# Shaping an antibody against DNA polymerase V

The target is a sequence from Enterobacter DNA polymerase V, possibly a single domain. Its binding site combines helices, strands and loops, with both charged and hydrophobic side chains.

Target sequence: MPRSYEIRAAFVEAIQQNQEGYICIRTSDFIASLRKKNWHFTQDDANAWIKQYQPDFADKTTDGSENRYWILRNMGRVF

Starting antibody Fv: VH: QVQLVQSGAEVKKPGASVKVSCKAFGYTFTDYDIHWVRQAPGQGLEWVGWIDTESGETNYAQKFQGRVTMTRDTSISTAYMELSRLRSDDTAVYYCAREKSIIIPFDIWGQGTMVTVSS VL: DIQMTQSPSSVSASVGDRVTIACRASESVSVLLNWYQQRPGKAPQLLIYAISILQSGVPSRFSGSGSGTDFTLTINSLQPEDFATYYCQQSRTLPFTFGGGTKLEIK

Binder residues carry H: or L: for the heavy or light chain, and unprefixed residues are the target's. Numbering is sequential along each chain. Every structure and binding change here is computed rather than measured. Each mutant is built on, and compared with, the template: the best design so far.

## 1. H:S101T

Problem: What does an extra methyl group in CDR-H3, from H:S101T, do?

Solution: The mutant scores level with the template and is set aside. Threonine keeps serine's hydrogen bond to Asp56 and also meets Pro55, without evident benefit.

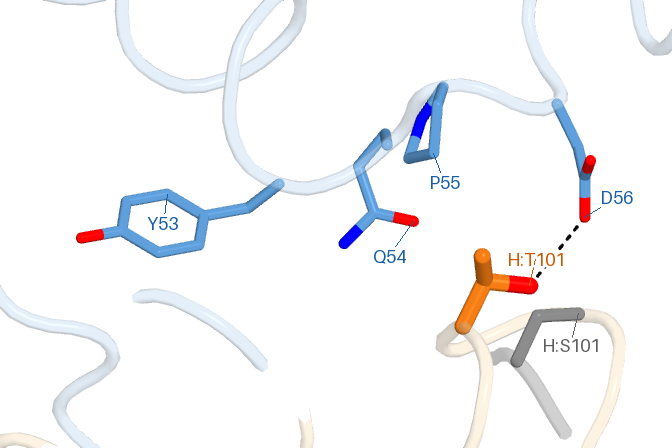
H:S101T beside Pro55 and Asp56, with the old side chain gray, the new one orange and target residues blue. The close-ups each come from a single predicted structure, whose polar contacts are dashed; the description keeps to bonds found in a majority of the models.

## 2. L:F96W

Problem: How does a larger ring in CDR-L3, L:F96W, fare?

Solution: Predicted binding hardly moves, so the template stays. Phenylalanine only grazes Arg8, and tryptophan finds no lasting contact.

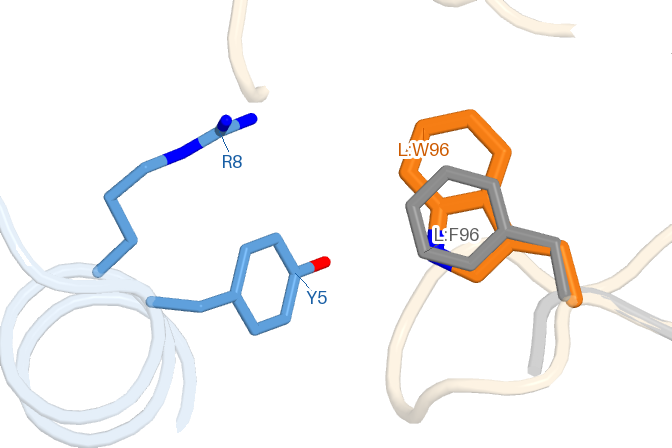
L:F96W near Tyr5 and Arg8.

## 3. H:E57R and L:L32K

Problem: What if H:E57R in CDR-H2 and L:L32K in CDR-L1 add positive charge?

Solution: The pair is predicted to diminish binding and is dropped. Arginine trades glutamate's hydrogen bond to Ser4 for a brush with Tyr5. Lysine keeps leucine's contact with Val12 but brings charge near that hydrophobic residue. Either change could be responsible.

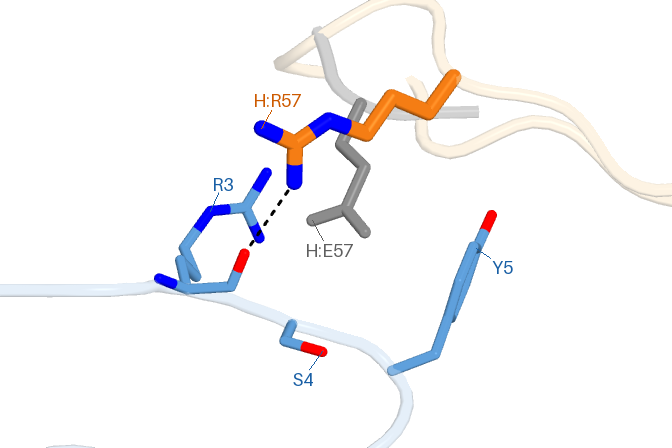
H:E57R near Arg3, Ser4 and Tyr5.

## 4. H:S101T and L:R92Y

Problem: What happens when H:S101T joins L:R92Y in CDR-L3?

Solution: This mutant scores above the template and replaces it. Where arginine skimmed Arg8 and Val12, tyrosine lies against helix residues Val12 and Glu13. H:Thr101 retains the Asp56 hydrogen bond, and H:Asp52 gains a salt bridge to Arg3. Since H:S101T alone is neutral, the ring's broad surface probably supplies the gain.

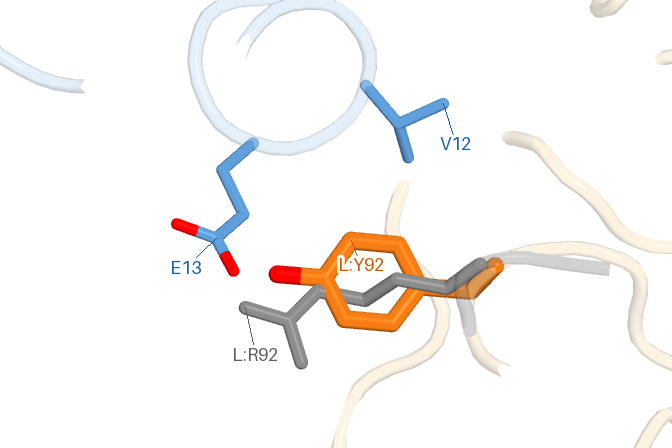
L:R92Y beside Val12 and Glu13.

## 5. L:V31K and L:A50I

Problem: How do the larger side chains of L:V31K in CDR-L1 and L:A50I in CDR-L2 perform?

Solution: They score far below the template, which stands. Isoleucine presses closer to Ile23 than alanine, but lysine gives up valine's contacts with Gln17 and Ile23. The antibody shifts, losing heavy-chain hydrogen bonds to Arg3 and Asp56, perhaps because this patch has little spare room.

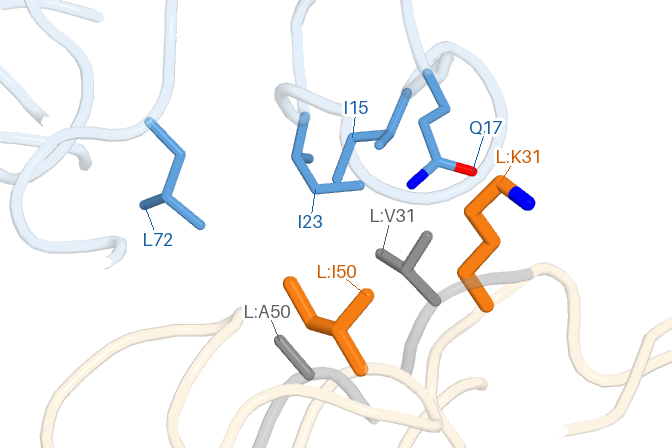
L:V31K and L:A50I near Gln17, Ile23 and Leu72.

## 6. H:D31Q

Problem: What follows when H:D31Q replaces a CDR-H1 acid with a longer amide?

Solution: Predicted binding holds steady, and the mutation is not kept. The backbone hydrogen bond to Arg3 persists, while glutamine reaches Tyr53 and bonds to the Gln52 backbone. Why these additions bring no gain is unclear.

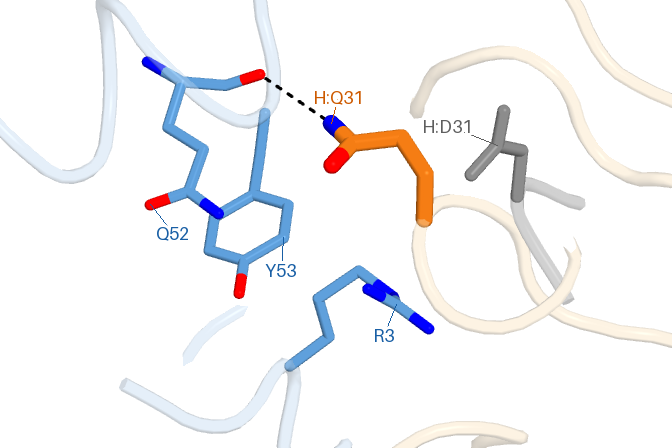
H:D31Q with Arg3, Gln52 and Tyr53.

## 7. H:D52Q and L:I53V

Problem: What comes of neutralizing a CDR-H2 acid with H:D52Q while trimming CDR-L2 with L:I53V?

Solution: The score is about even, and the template stays. Glutamine gives up the Arg3 salt bridge, and valine keeps Met75 but loses Phe79. New CDR-H3 contacts with Pro55 and Asp56 may compensate.

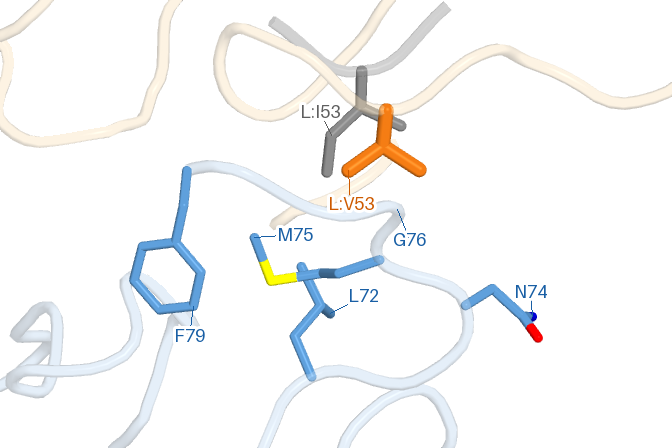
L:I53V near Met75 and Phe79.

## 8. H:Y32H and H:D33R

Problem: How does CDR-H1 respond to H:Y32H plus the charge reversal H:D33R?

Solution: Together they are predicted to boost binding, giving a new template. The contacts do not explain this. Histidine loses tyrosine's faint touch on Arg3, arginine exchanges aspartate's Arg3 salt bridge for a place near the positive Arg8, and H:Ile102 leaves Phe11 and Val12. Neither mutation can be credited alone.

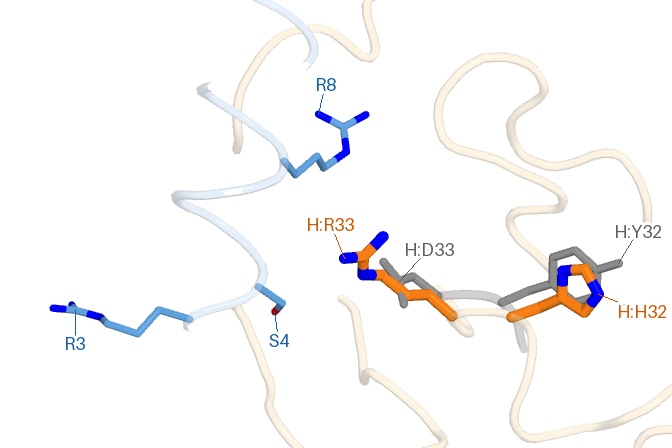
H:D33R and H:Y32H near Arg3 and Arg8.

## 9. H:S55D and L:S91Y

Problem: What do two serine replacements, H:S55D in CDR-H2 and L:S91Y in CDR-L3, change?

Solution: Computed binding is much the same, so neither is retained. Position H:55 stays clear of the target, and L:91 bonds to Arg8 through its backbone, which either residue can offer.

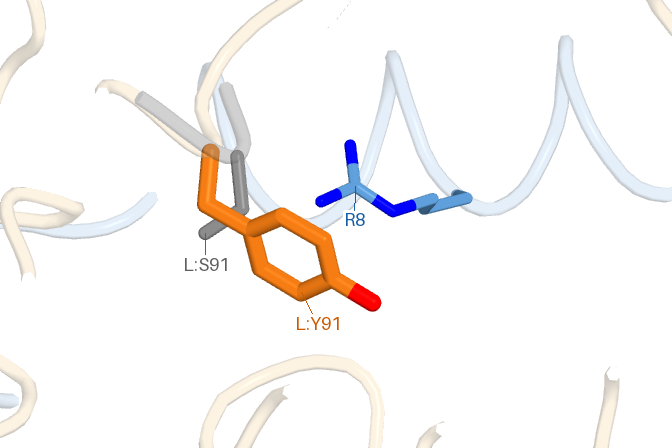
L:S91Y beside Arg8.

## 10. H:R33D and H:T101G

Problem: What if H:R33D restores the CDR-H1 acid while H:T101G removes a CDR-H3 side chain?

Solution: The mutant scores below the template and is discarded. Aspartate recovers the Arg3 salt bridge, but glycine loses threonine's Pro55 contact and Asp56 hydrogen bond. The antibody repositions, with H:Lys100 now pairing with Asp56, and CDR-L3 loses contacts at Tyr5 and Glu13. A looser loop, the charge reversal or both may matter.

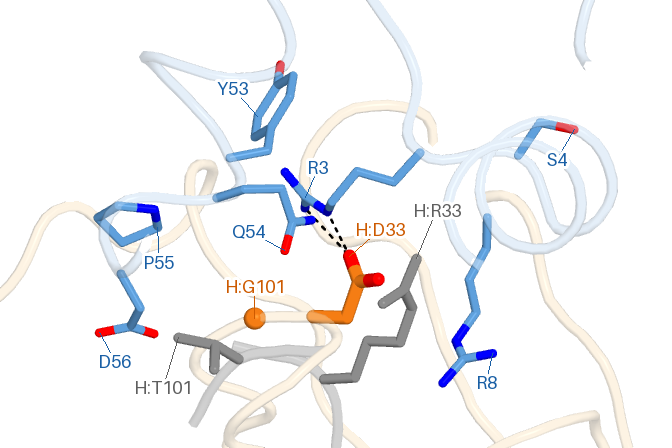
H:R33D and H:T101G with Arg3, Arg8, Pro55 and Asp56.

## 11. H:I103M

Problem: How does an unbranched hydrophobic side chain in CDR-H3, H:I103M, compare?

Solution: It is predicted to boost binding and enters the template. Methionine preserves isoleucine's contacts with Phe57 and Leu72 and also reaches Ile15, while L:Ile53 settles against Leu72. The longer, flexible chain seems to fit this hydrophobic patch more fully.

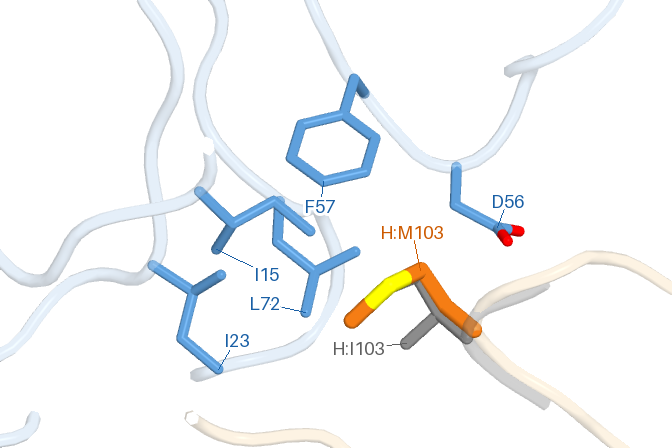
H:I103M among Ile15, Phe57 and Leu72.

## 12. H:W50V and L:L94V

Problem: What is the effect of smaller residues, H:W50V in CDR-H2 and L:L94V in CDR-L3?

Solution: Predicted binding diminishes, and both are dropped. Tryptophan covers Tyr5 and Arg8, whereas H:Val50 holds neither. L:Val94 still meets Tyr5, but hydrogen bonds to it from the L:94 backbone and L:Thr93 disappear. The cost probably lies in this thinner enclosure.

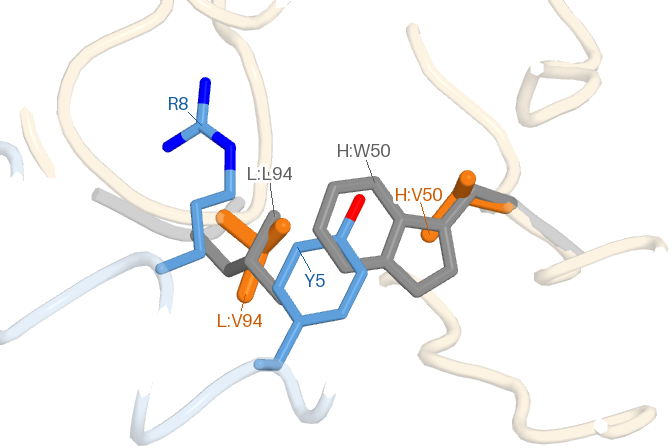
L:L94V and H:W50V near Tyr5 and Arg8.

## 13. L:Y92F and L:F96L

Problem: In CDR-L3, what if L:Y92F removes a hydroxyl and L:F96L a ring?

Solution: The mutant scores far below the template and is rejected. The old residues engage Arg8, Val12 and Glu13, but the new complex cannot be modelled reliably, so the cause remains open.

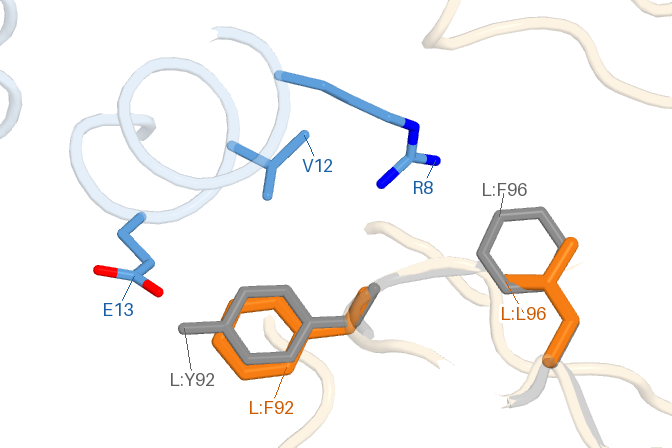
L:Y92F and L:F96L overlaid on the template's pose, near Arg8, Val12 and Glu13.

## 14. H:S55K and L:Y92Q

Problem: Where do H:S55K in CDR-H2 and L:Y92Q in CDR-L3 lead?

Solution: They are predicted to diminish binding, so the template remains. Lysine, like serine, makes no stable contact. Glutamine keeps Val12 but loses Glu13 and the backbone bond to Arg8, and heavy-chain contacts with Arg3, Ile15 and Pro55 lapse. The missing ring is a plausible cause, though it is not tested alone.

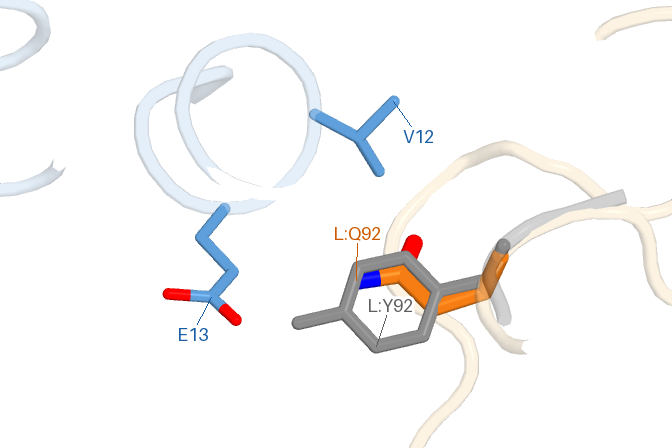
L:Y92Q beside Val12 and Glu13.

## 15. L:A50I

Problem: What does L:A50I in CDR-L2 do by itself?

Solution: It scores below the template, and alanine stays. Alanine lightly borders Ile23 and Leu72. Isoleucine leans on Leu72, but H:Met103 and L:Ile53 both lose that residue, suggesting that the added bulk displaces its neighbors.

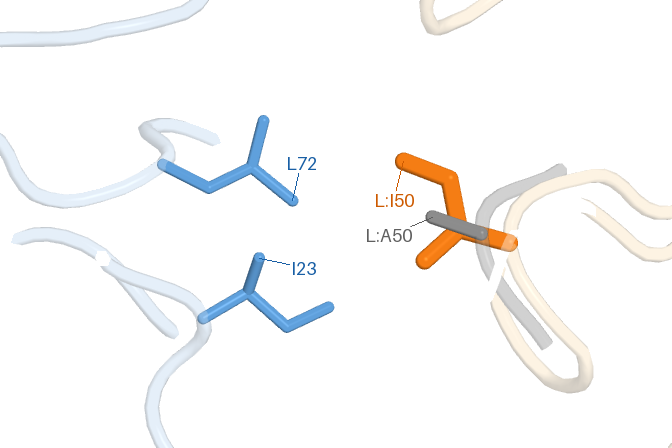
L:A50I near Ile23 and Leu72.

## 16. L:F96Y

Problem: What does an added hydroxyl in CDR-L3, L:F96Y, bring?

Solution: Computed binding diminishes, so phenylalanine stays. Ring contact with Arg8 gives way to a hydrogen bond, and H:Glu99 gains a salt bridge to it. However, the backbones of L:Ser91 and L:Tyr92 release Arg8, and H:Met103 leaves Ile15. The new polar bonds apparently do not repay these losses.

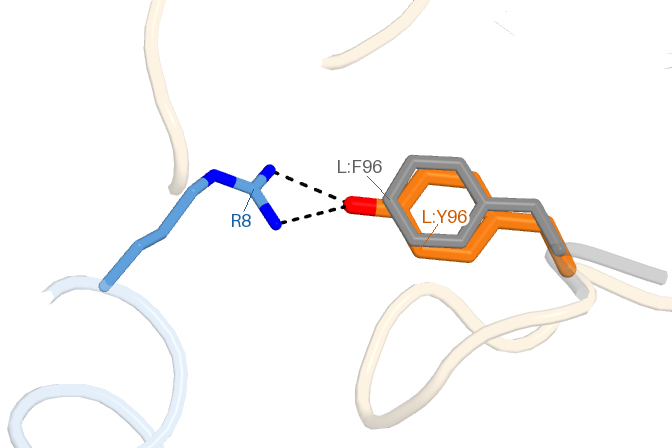
L:F96Y beside Arg8.

## What this target wants

The best design comes from mutant 11. It carries H:Y32H, H:D33R, H:S101T, H:I103M and L:R92Y, and scores far above the start, with a confidently predicted interface.

Final sequence: VH: QVQLVQSGAEVKKPGASVKVSCKAFGYTFTDHRIHWVRQAPGQGLEWVGWIDTESGETNYAQKFQGRVTMTRDTSISTAYMELSRLRSDDTAVYYCAREKTIMIPFDIWGQGTMVTVSS VL: DIQMTQSPSSVSASVGDRVTIACRASESVSVLLNWYQQRPGKAPQLLIYAISILQSGVPSRFSGSGSGTDFTLTINSLQPEDFATYYCQQSYTLPFTFGGGTKLEIK

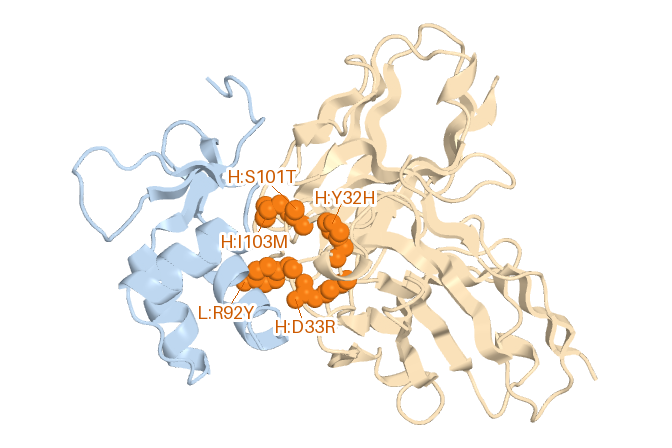
The final complex, with the target pale blue, the binder pale orange and side chains that differ from the start as orange spheres.

The predictions favor a flexible hydrophobic methionine at H:103 for Ile15, Phe57 and Leu72, and tyrosine at L:92 against Val12 and Glu13. Around Tyr5 and Arg8, they favor the rings of H:Trp50 and L:Phe96 together with CDR-L3 backbone hydrogen bonds.

A small hydroxyl residue at H:101 suits Asp56, while nonpolar L:Val31 and L:Leu32 suit Ile23 and Val12. Arg3 is held by the CDR-H1 backbone and the acids H:Asp52 and H:Glu54. H:His32 and H:Arg33 are favored as a pair, for unclear reasons.

The predictions disfavor bulk at L:50 and a hydroxyl on the L:96 ring. On evidence from paired mutations only, they also disfavor lysine in CDR-L1, arginine at H:57, glycine at H:101 and removal of the interface's aromatic rings. Any new contact should be weighed against those it displaces.